The target is UPF0102 protein A3D77_06570 from Candidatus Gottesmanbacteria.

Target sequence: MNSPLLPHNLNLGSIGEEIASSYLQKKGFHIIDKNFRIRGGEIDLIGIWGKILIFIEVKTRIGDTFGPPEEAIDKRKLYHVTKSAEYYKLLHPHLPDTMRIDAVCISLKNDLTLEYINHYENVTG

Starting nanobody, numbered sequentially: DVQLQESGGGLVQAGGSLRLSCAASGSTSRLFIMGWWRQAPGKEREFVARIILKNDIELADSVKGRFTISIDSAENTLALQMNRLKPEDTAVYYCFALSVGNYWGQGTQVTVSS

Here is the predicted structure of the unmutated complex.
């Protein structure tokens, strides 16, 4: 018998962002900002790897009811992340000029054990 | 990597108490979920209790009011206080931690006799 689904006070997005941040840091990323918001968009994680400024969209799912988290990565959302990234760079002109948008997809089983973490580089092109 | 070491299992009469401990070592900077799971002979492993983000506590319905879970954040030590034990609580109890992977202890046997 699997554990019940998330209680209402559990923020799945917050767990996913913590997992993704830790995962990326182990890969050598330096996470410099989280949850950057503007009117019309937001960026879950922002990091630096070498000379590349990387904006990360994090998607997390529990179980298979809504399909894999990769299906939640869509063009409309990536457009908003791109606009937010452009604005972030304007606010921080000292950061690297080479920019990239990545996605981290996290699947948890119903019992909140990890099924997988997948990192997709350069999802806009 | 994270290493988990359980202690405190044993044989106890129904109605008795046991306290399990789990020491986490290694790369313990980001343990997002820590908890206890158990597996009785011939059954699937089942959730018992967990702490999420070192703050939110969840207990399985079958143990609410009898078991208490706690964590010593400074020492990364997870505890499970088990009171009013029943024969159906007999199982191997596993410490679990979630970070960038699933980490399990080797398990400690709890046997509750009638």
């Amino acid at each position: 018998m699997n554990s019940p689904l998330l209680p209402h006070n559990l923020n799945l997005g917050s767990i996913g962002e913590e997992i993704a941040s830790s995962y990326l840091q182990k890969k050598g990323f330096h996470i410099i900002d989280k949850n950057f918001r503007i009117r019309g968009g937001e960026i879950d994680l922002i990091g630096i790897w070498g000379k590349i400024l990387i904006f990360i969209e994090v998607k997390t799912r529990i179980g298979d009811t809504f399909g894999p988290p990769e299906e939640a990565i869509d063009k409309r959302k990536l457009y908003h992340v791109t606009k937010s990234a452009e604005y972030y760079k304007l606010l921080h002109p000292h950061l690297p000029d080479t920019m990239r948008i990545d996605a981290v997809c996290i699947s948890l089983k119903n019992d909140l054990t990890l099924e997988y973490i997948n990192h997709y580089e350069n999802v806009t092109g | 990597d994270v290493q988990l070491q359980e202690s405190g299992g044993g044989l106890v009469q129904a109605g008795g108490s046991l306290r399990l401990s789990c020491a986490a070592s290694g790369s313990t900077s980001r343990l997002f979920i820590m908890g206890w799971w158990r597996q009785a002979p011939g059954k699937e492993r089942e959730f018992v209790a967990r702490i999420i983000l070192k703050n939110d506590i969840e207990l399985a319905d079958s143990v609410k009011g009898r078991f208490t879970i706690s964590i010593d954040s400074a020492e990364n030590t997870l505890a499970l206080q088990m009171n009013r034990l029943k024969p159906e609580d007999t199982a191997v109890y596993y410490c679990f931690a979630l970070s960038v992977g699933n980490y399990w202890g080797q398990g400690t046997q709890v046997t509750v006799s009638s």

All structures and binding outcomes here come from computation rather than experiment.

The first design makes F32H in the binder's CDR1, where F32 lies against target helix residues E18, I19 and S22. With F32H in place, predicted binding rises. H32 still contacts E18 and I19 and adds hydrogen bonds to S22 and the E18 backbone. A ring able to hydrogen bond probably suits this partly polar surface. This design becomes the current lead.

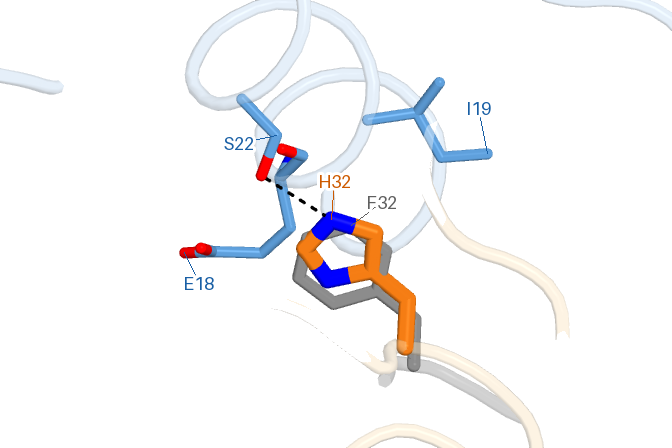
F32H beside target E18, I19 and S22, with the old side chain gray, the new one orange and target residues blue. Dashes in these pictures mark polar contacts in a single prediction; some don't hold up in repeat predictions, and the text doesn't count them.

I33L+S99A alters binder I33, which contacts target L112, and S99, which grazes target I19. The complex is predicted to form much less readily. Both new residues keep those contacts, but binder L98 loses target I19 and T113, and binder L53 loses target S14. The effect may be indirect, and the two changes cannot be separated.

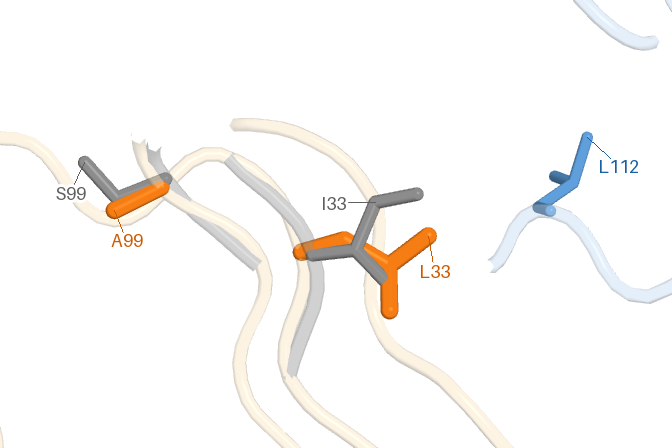
I33L+S99A with target L112.

In L53T+V100W, the CDR2 residue being replaced rests on target S14, I15 and E18, and the CDR3 residue on target S22 and Y23. Against the current lead, this is predicted to be a far poorer binder. The pose shifts: T53 moves to target H8 and L10, W100 adds target K26, and binder R50 loses its hydrogen bond to the target D111 backbone. Either the smaller threonine or the bulky tryptophan could unseat the binder.

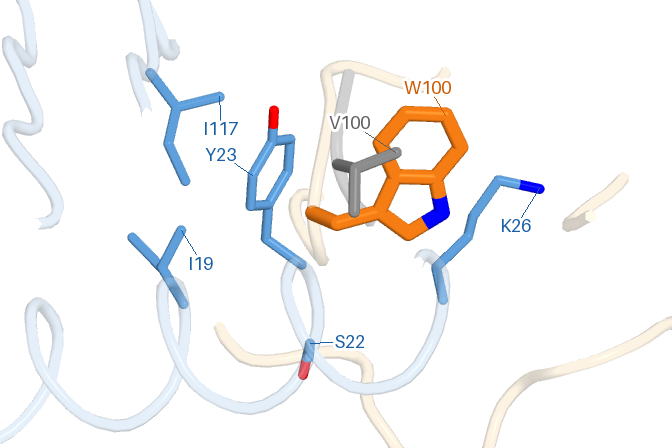
V100W with target I19, S22, Y23, K26 and I117.

D56S+F96I changes binder D56, which contacts target L10, and F96, which contacts target T113. Modelled engagement of the target wanes sharply. No reliable pose emerges, so contacts cannot show which change is responsible.

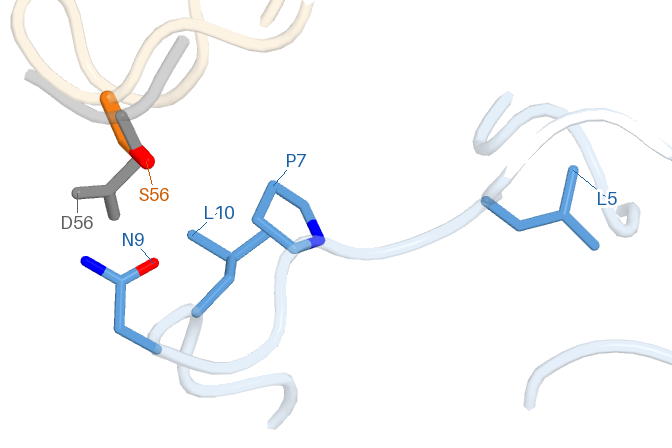
D56S with target L5, P7, N9 and L10.

F96L alone replaces the CDR3 ring resting on target T113. Its predicted affinity comes out behind the current lead's. L96 only brushes T113, suggesting that leucine lacks the reach and broad face of phenylalanine.

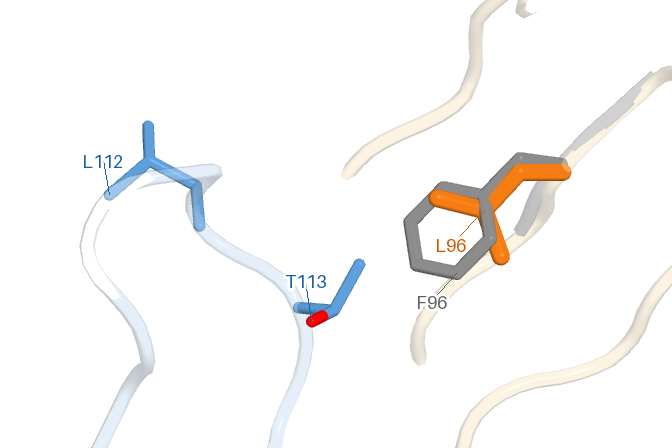
F96L with target L112 and T113.

L53V+L98F changes two binder leucines: L53 on target S14, I15 and E18, and L98 on target I19, T113 and L114. The variant is expected to bind far less avidly than the current lead. It cannot be placed with confidence. Valine may fall short of the helix, or phenylalanine may crowd the space between helix and loop.

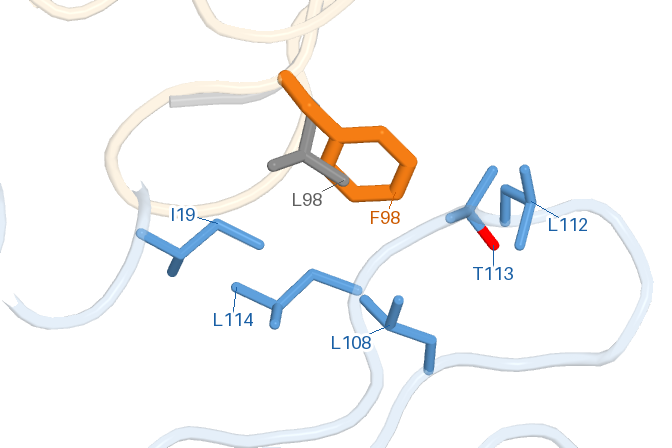
L98F, laid onto the earlier design's pose, with target I19, L108, L112, T113 and L114.

I52L swaps isomers at a CDR2 position contacting target L10 and I15. With this change, computed binding falls steeply. L52 keeps both partners, while elsewhere binder L98 loses target T113 and binder W37 and V100 pick up target T113 and K26, respectively. These contacts do not explain so large a drop, though isoleucine's branching may matter.

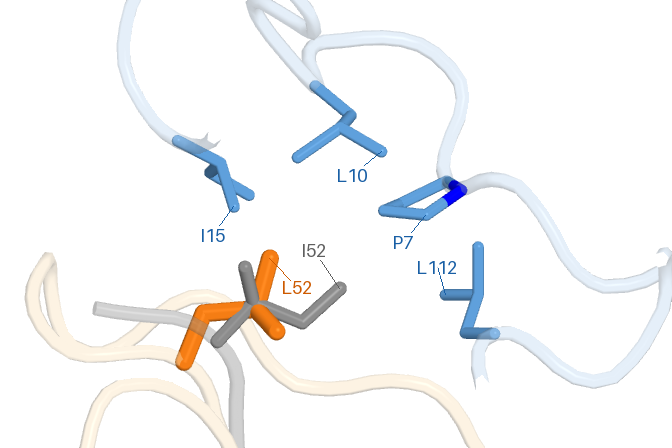
I52L with target P7, L10, I15 and L112.

R50K alters a CDR2 arginine that lies on target L112 and hydrogen bonds to the target D111 backbone. The complex is expected to form far less readily. K50 retains both interactions, and binder R30 loses a hydrogen bond to target Q25. The cause is unclear, but positive charge alone seems insufficient, and arginine's flat guanidinium group may fit this loop better.

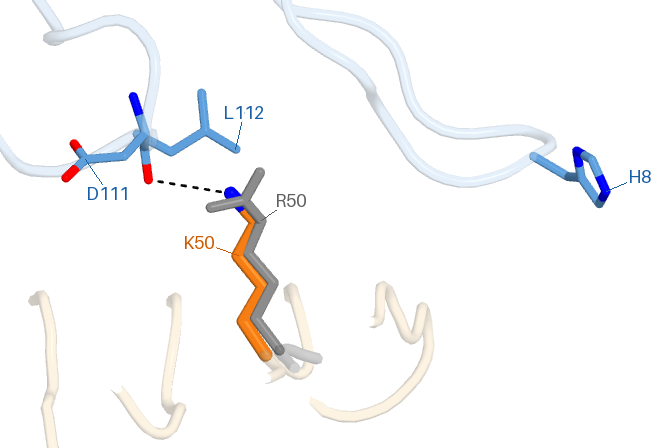
R50K with target H8, D111 and L112.

E58D shortens a CDR2 side chain that contacts target P7. Predicted binding is essentially unchanged from the current lead. D58 still reaches P7, binder W37 gains a hydrogen bond to target D111, and binder W104 meets target T113. Length appears to matter little here, and the change is not kept.

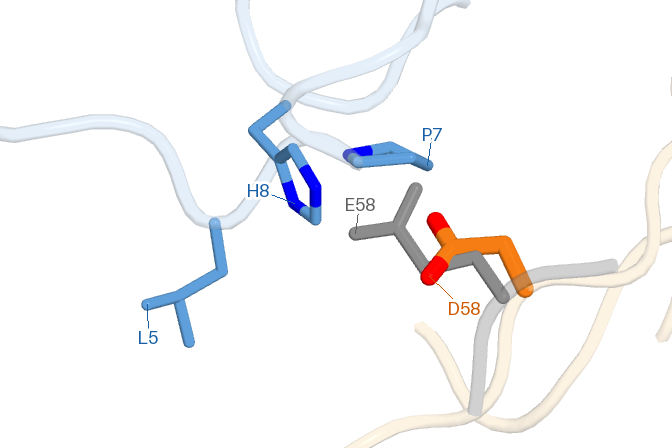
E58D with target L5, P7 and H8.

R50A+N102Y replaces binder R50, on target D111 and L112, and N102, which contacts target T113 and L114 and hydrogen bonds to the L114 backbone. Predicted engagement weakens greatly. No dependable pose is found. Both original residues bond to the backbone of one target loop, so disturbing them together plausibly frees that side of the interface.

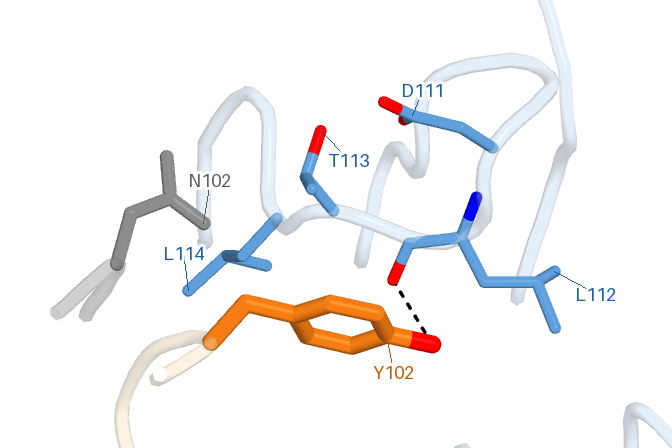
N102Y with target D111, L112, T113 and L114.

L53I+F96Y revisits binder L53, on target S14, I15 and E18, and F96, on target T113. In predicted affinity, it trails the current lead. Y96 stays on T113, but I53 makes no consistent target contact, and binder L98 and N102 both lose T113. Isoleucine's branching may keep it off the helix, although the added tyrosine hydroxyl could also contribute.

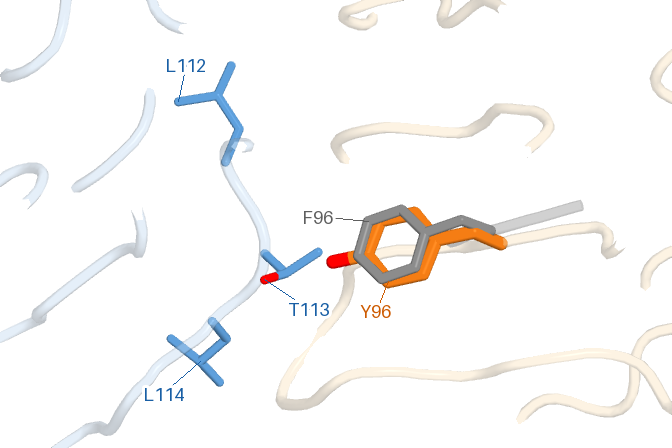
F96Y with target L112, T113 and L114.

R30P+E58Q changes CDR1 R30, which contacts target S22 and Q25 and hydrogen bonds to Q25, along with E58, on target P7. This variant is predicted to bind more avidly than the current lead. P30 only grazes S22, Q58 stays on P7, and binder V100 regains target K26. Proline may stiffen CDR1, and it removes a positive charge that sat near target K34 in the starting design. Neutralizing position 58 may help instead, as neither change is tested alone. Both join F32H in the new current lead.

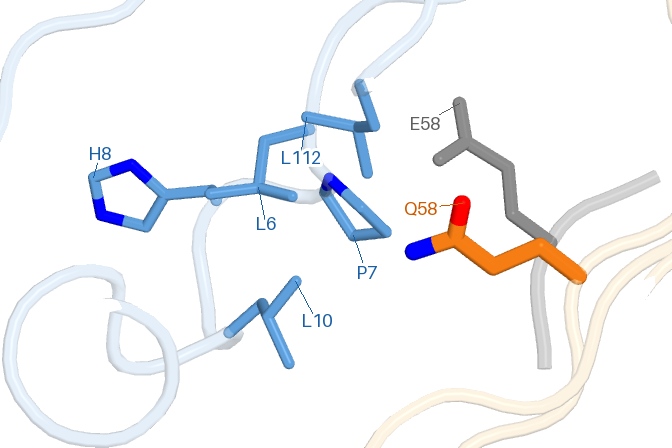
E58Q with target L6, P7, H8, L10 and L112.

R50K+S99G alters binder R50, on target D111 and L112, and S99, at the edge of target I19. With both in place, predicted binding drops heavily. K50 keeps the D111 backbone bond but leaves L112, and G99 still skims I19. CDR3 loses contacts with target Y23 and T113. Lysine's earlier result suggests it could account for the loss, though glycine may also loosen CDR3.

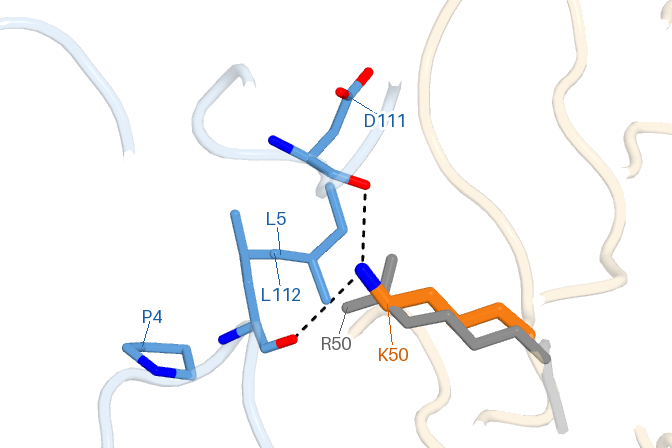
R50K with target P4, L5, D111 and L112.

N102I replaces the CDR3 asparagine that lies along target T113 and L114 and bonds to the L114 backbone. The complex is predicted to form much less readily. The variant has no trustworthy pose. Exposed backbone probably favors a compact polar neighbor, which would also fit the result for the N102Y design.

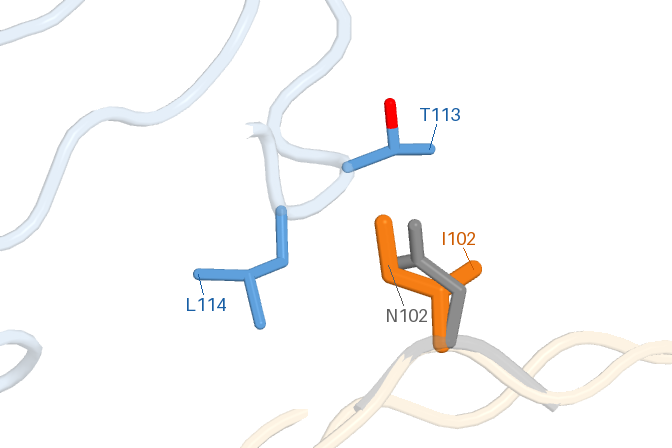
N102I, laid onto the earlier design's pose, with target T113 and L114.

L53M+L98R changes the binder leucine on target S14, I15 and E18 and the one on target I19, T113 and L114. Against the current lead, it is predicted to make a much poorer binder. Its placement is unresolved. Arginine would bring bulk and charge among nonpolar side chains, but a contribution from methionine cannot be excluded.

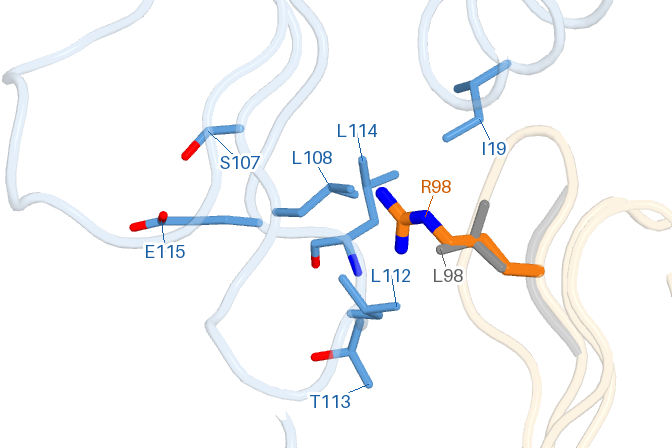
L98R, laid onto the earlier design's pose, with target I19, S107, L108, L112, T113, L114 and E115.

S29T+L98Y pairs a change at binder S29, which lightly touches target S22 and K26, with one at L98, on target I19, T113 and L114. Computed engagement wanes markedly. No convincing pose results. Phenylalanine, arginine and tyrosine at 98 all share this outcome, suggesting little room beyond leucine, although each comes with a second change.

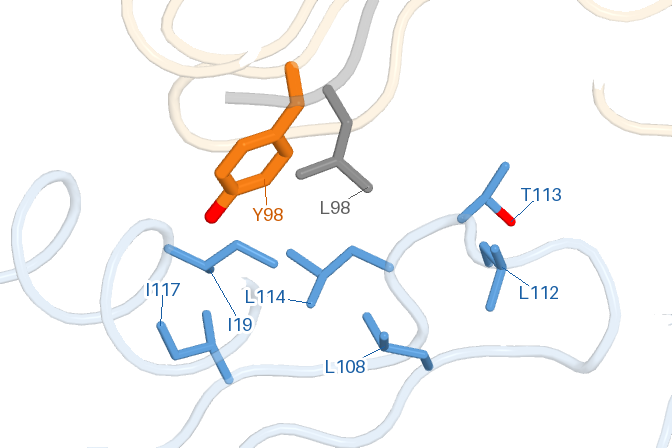
L98Y with target I19, L108, L112, T113, L114 and I117.

H32M+F96H replaces binder H32, which contacts target I19 and hydrogen bonds to target S22 and the E18 backbone, and F96, on target T113. Predicted affinity comes out behind the current lead's. M32 rests on target I15 and E18 without either hydrogen bond, H96 scarcely reaches T113, and binder L53 loses target S14 and E18. Both the lost bonds and the smaller ring at 96 could contribute.

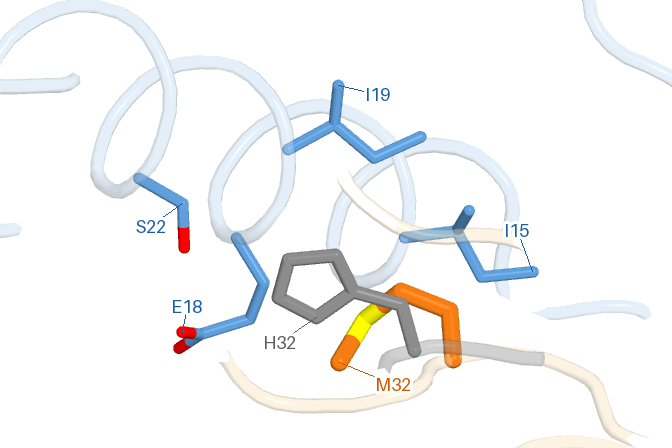
H32M with target I15, E18, I19 and S22.

The best design overall is R30P+F32H+E58Q. It has a confidently modelled interface and is predicted to bind far better than the starting nanobody.

Final sequence: DVQLQESGGGLVQAGGSLRLSCAASGSTSPLHIMGWWRQAPGKEREFVARIILKNDIQLADSVKGRFTISIDSAENTLALQMNRLKPEDTAVYYCFALSVGNYWGQGTQVTVSS

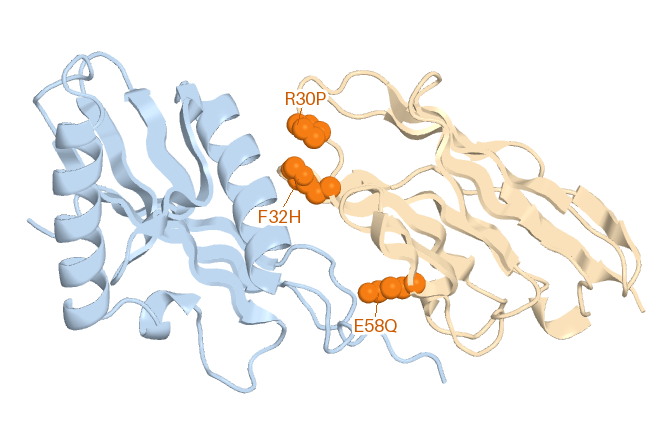
The whole final complex, with the target pale blue, the binder pale orange and side chains that differ from the start as orange spheres.

The predictions favor a binder that holds both the target helix spanning S14 to K26 and the target loop from D111 to L114. On the helix, they favor a hydrogen-bonding histidine at binder position 32, flanked by nonpolar I52, L53 and V100. On the loop, they favor arginine at 50 and asparagine at 102 for backbone hydrogen bonds, with a phenylalanine ring at 96 against target T113. Binder L98 bridges the two surfaces. Positions 30 and 58 are more tolerant, with proline and glutamine favored as a pair.

The predictions argue against I52L, R50K and F96L, conservative as they look, and against isoleucine at 102. Evidence from paired changes also discourages enlarging binder L98 or replacing L53. Across this interface, side-chain shape appears to matter as much as chemical class.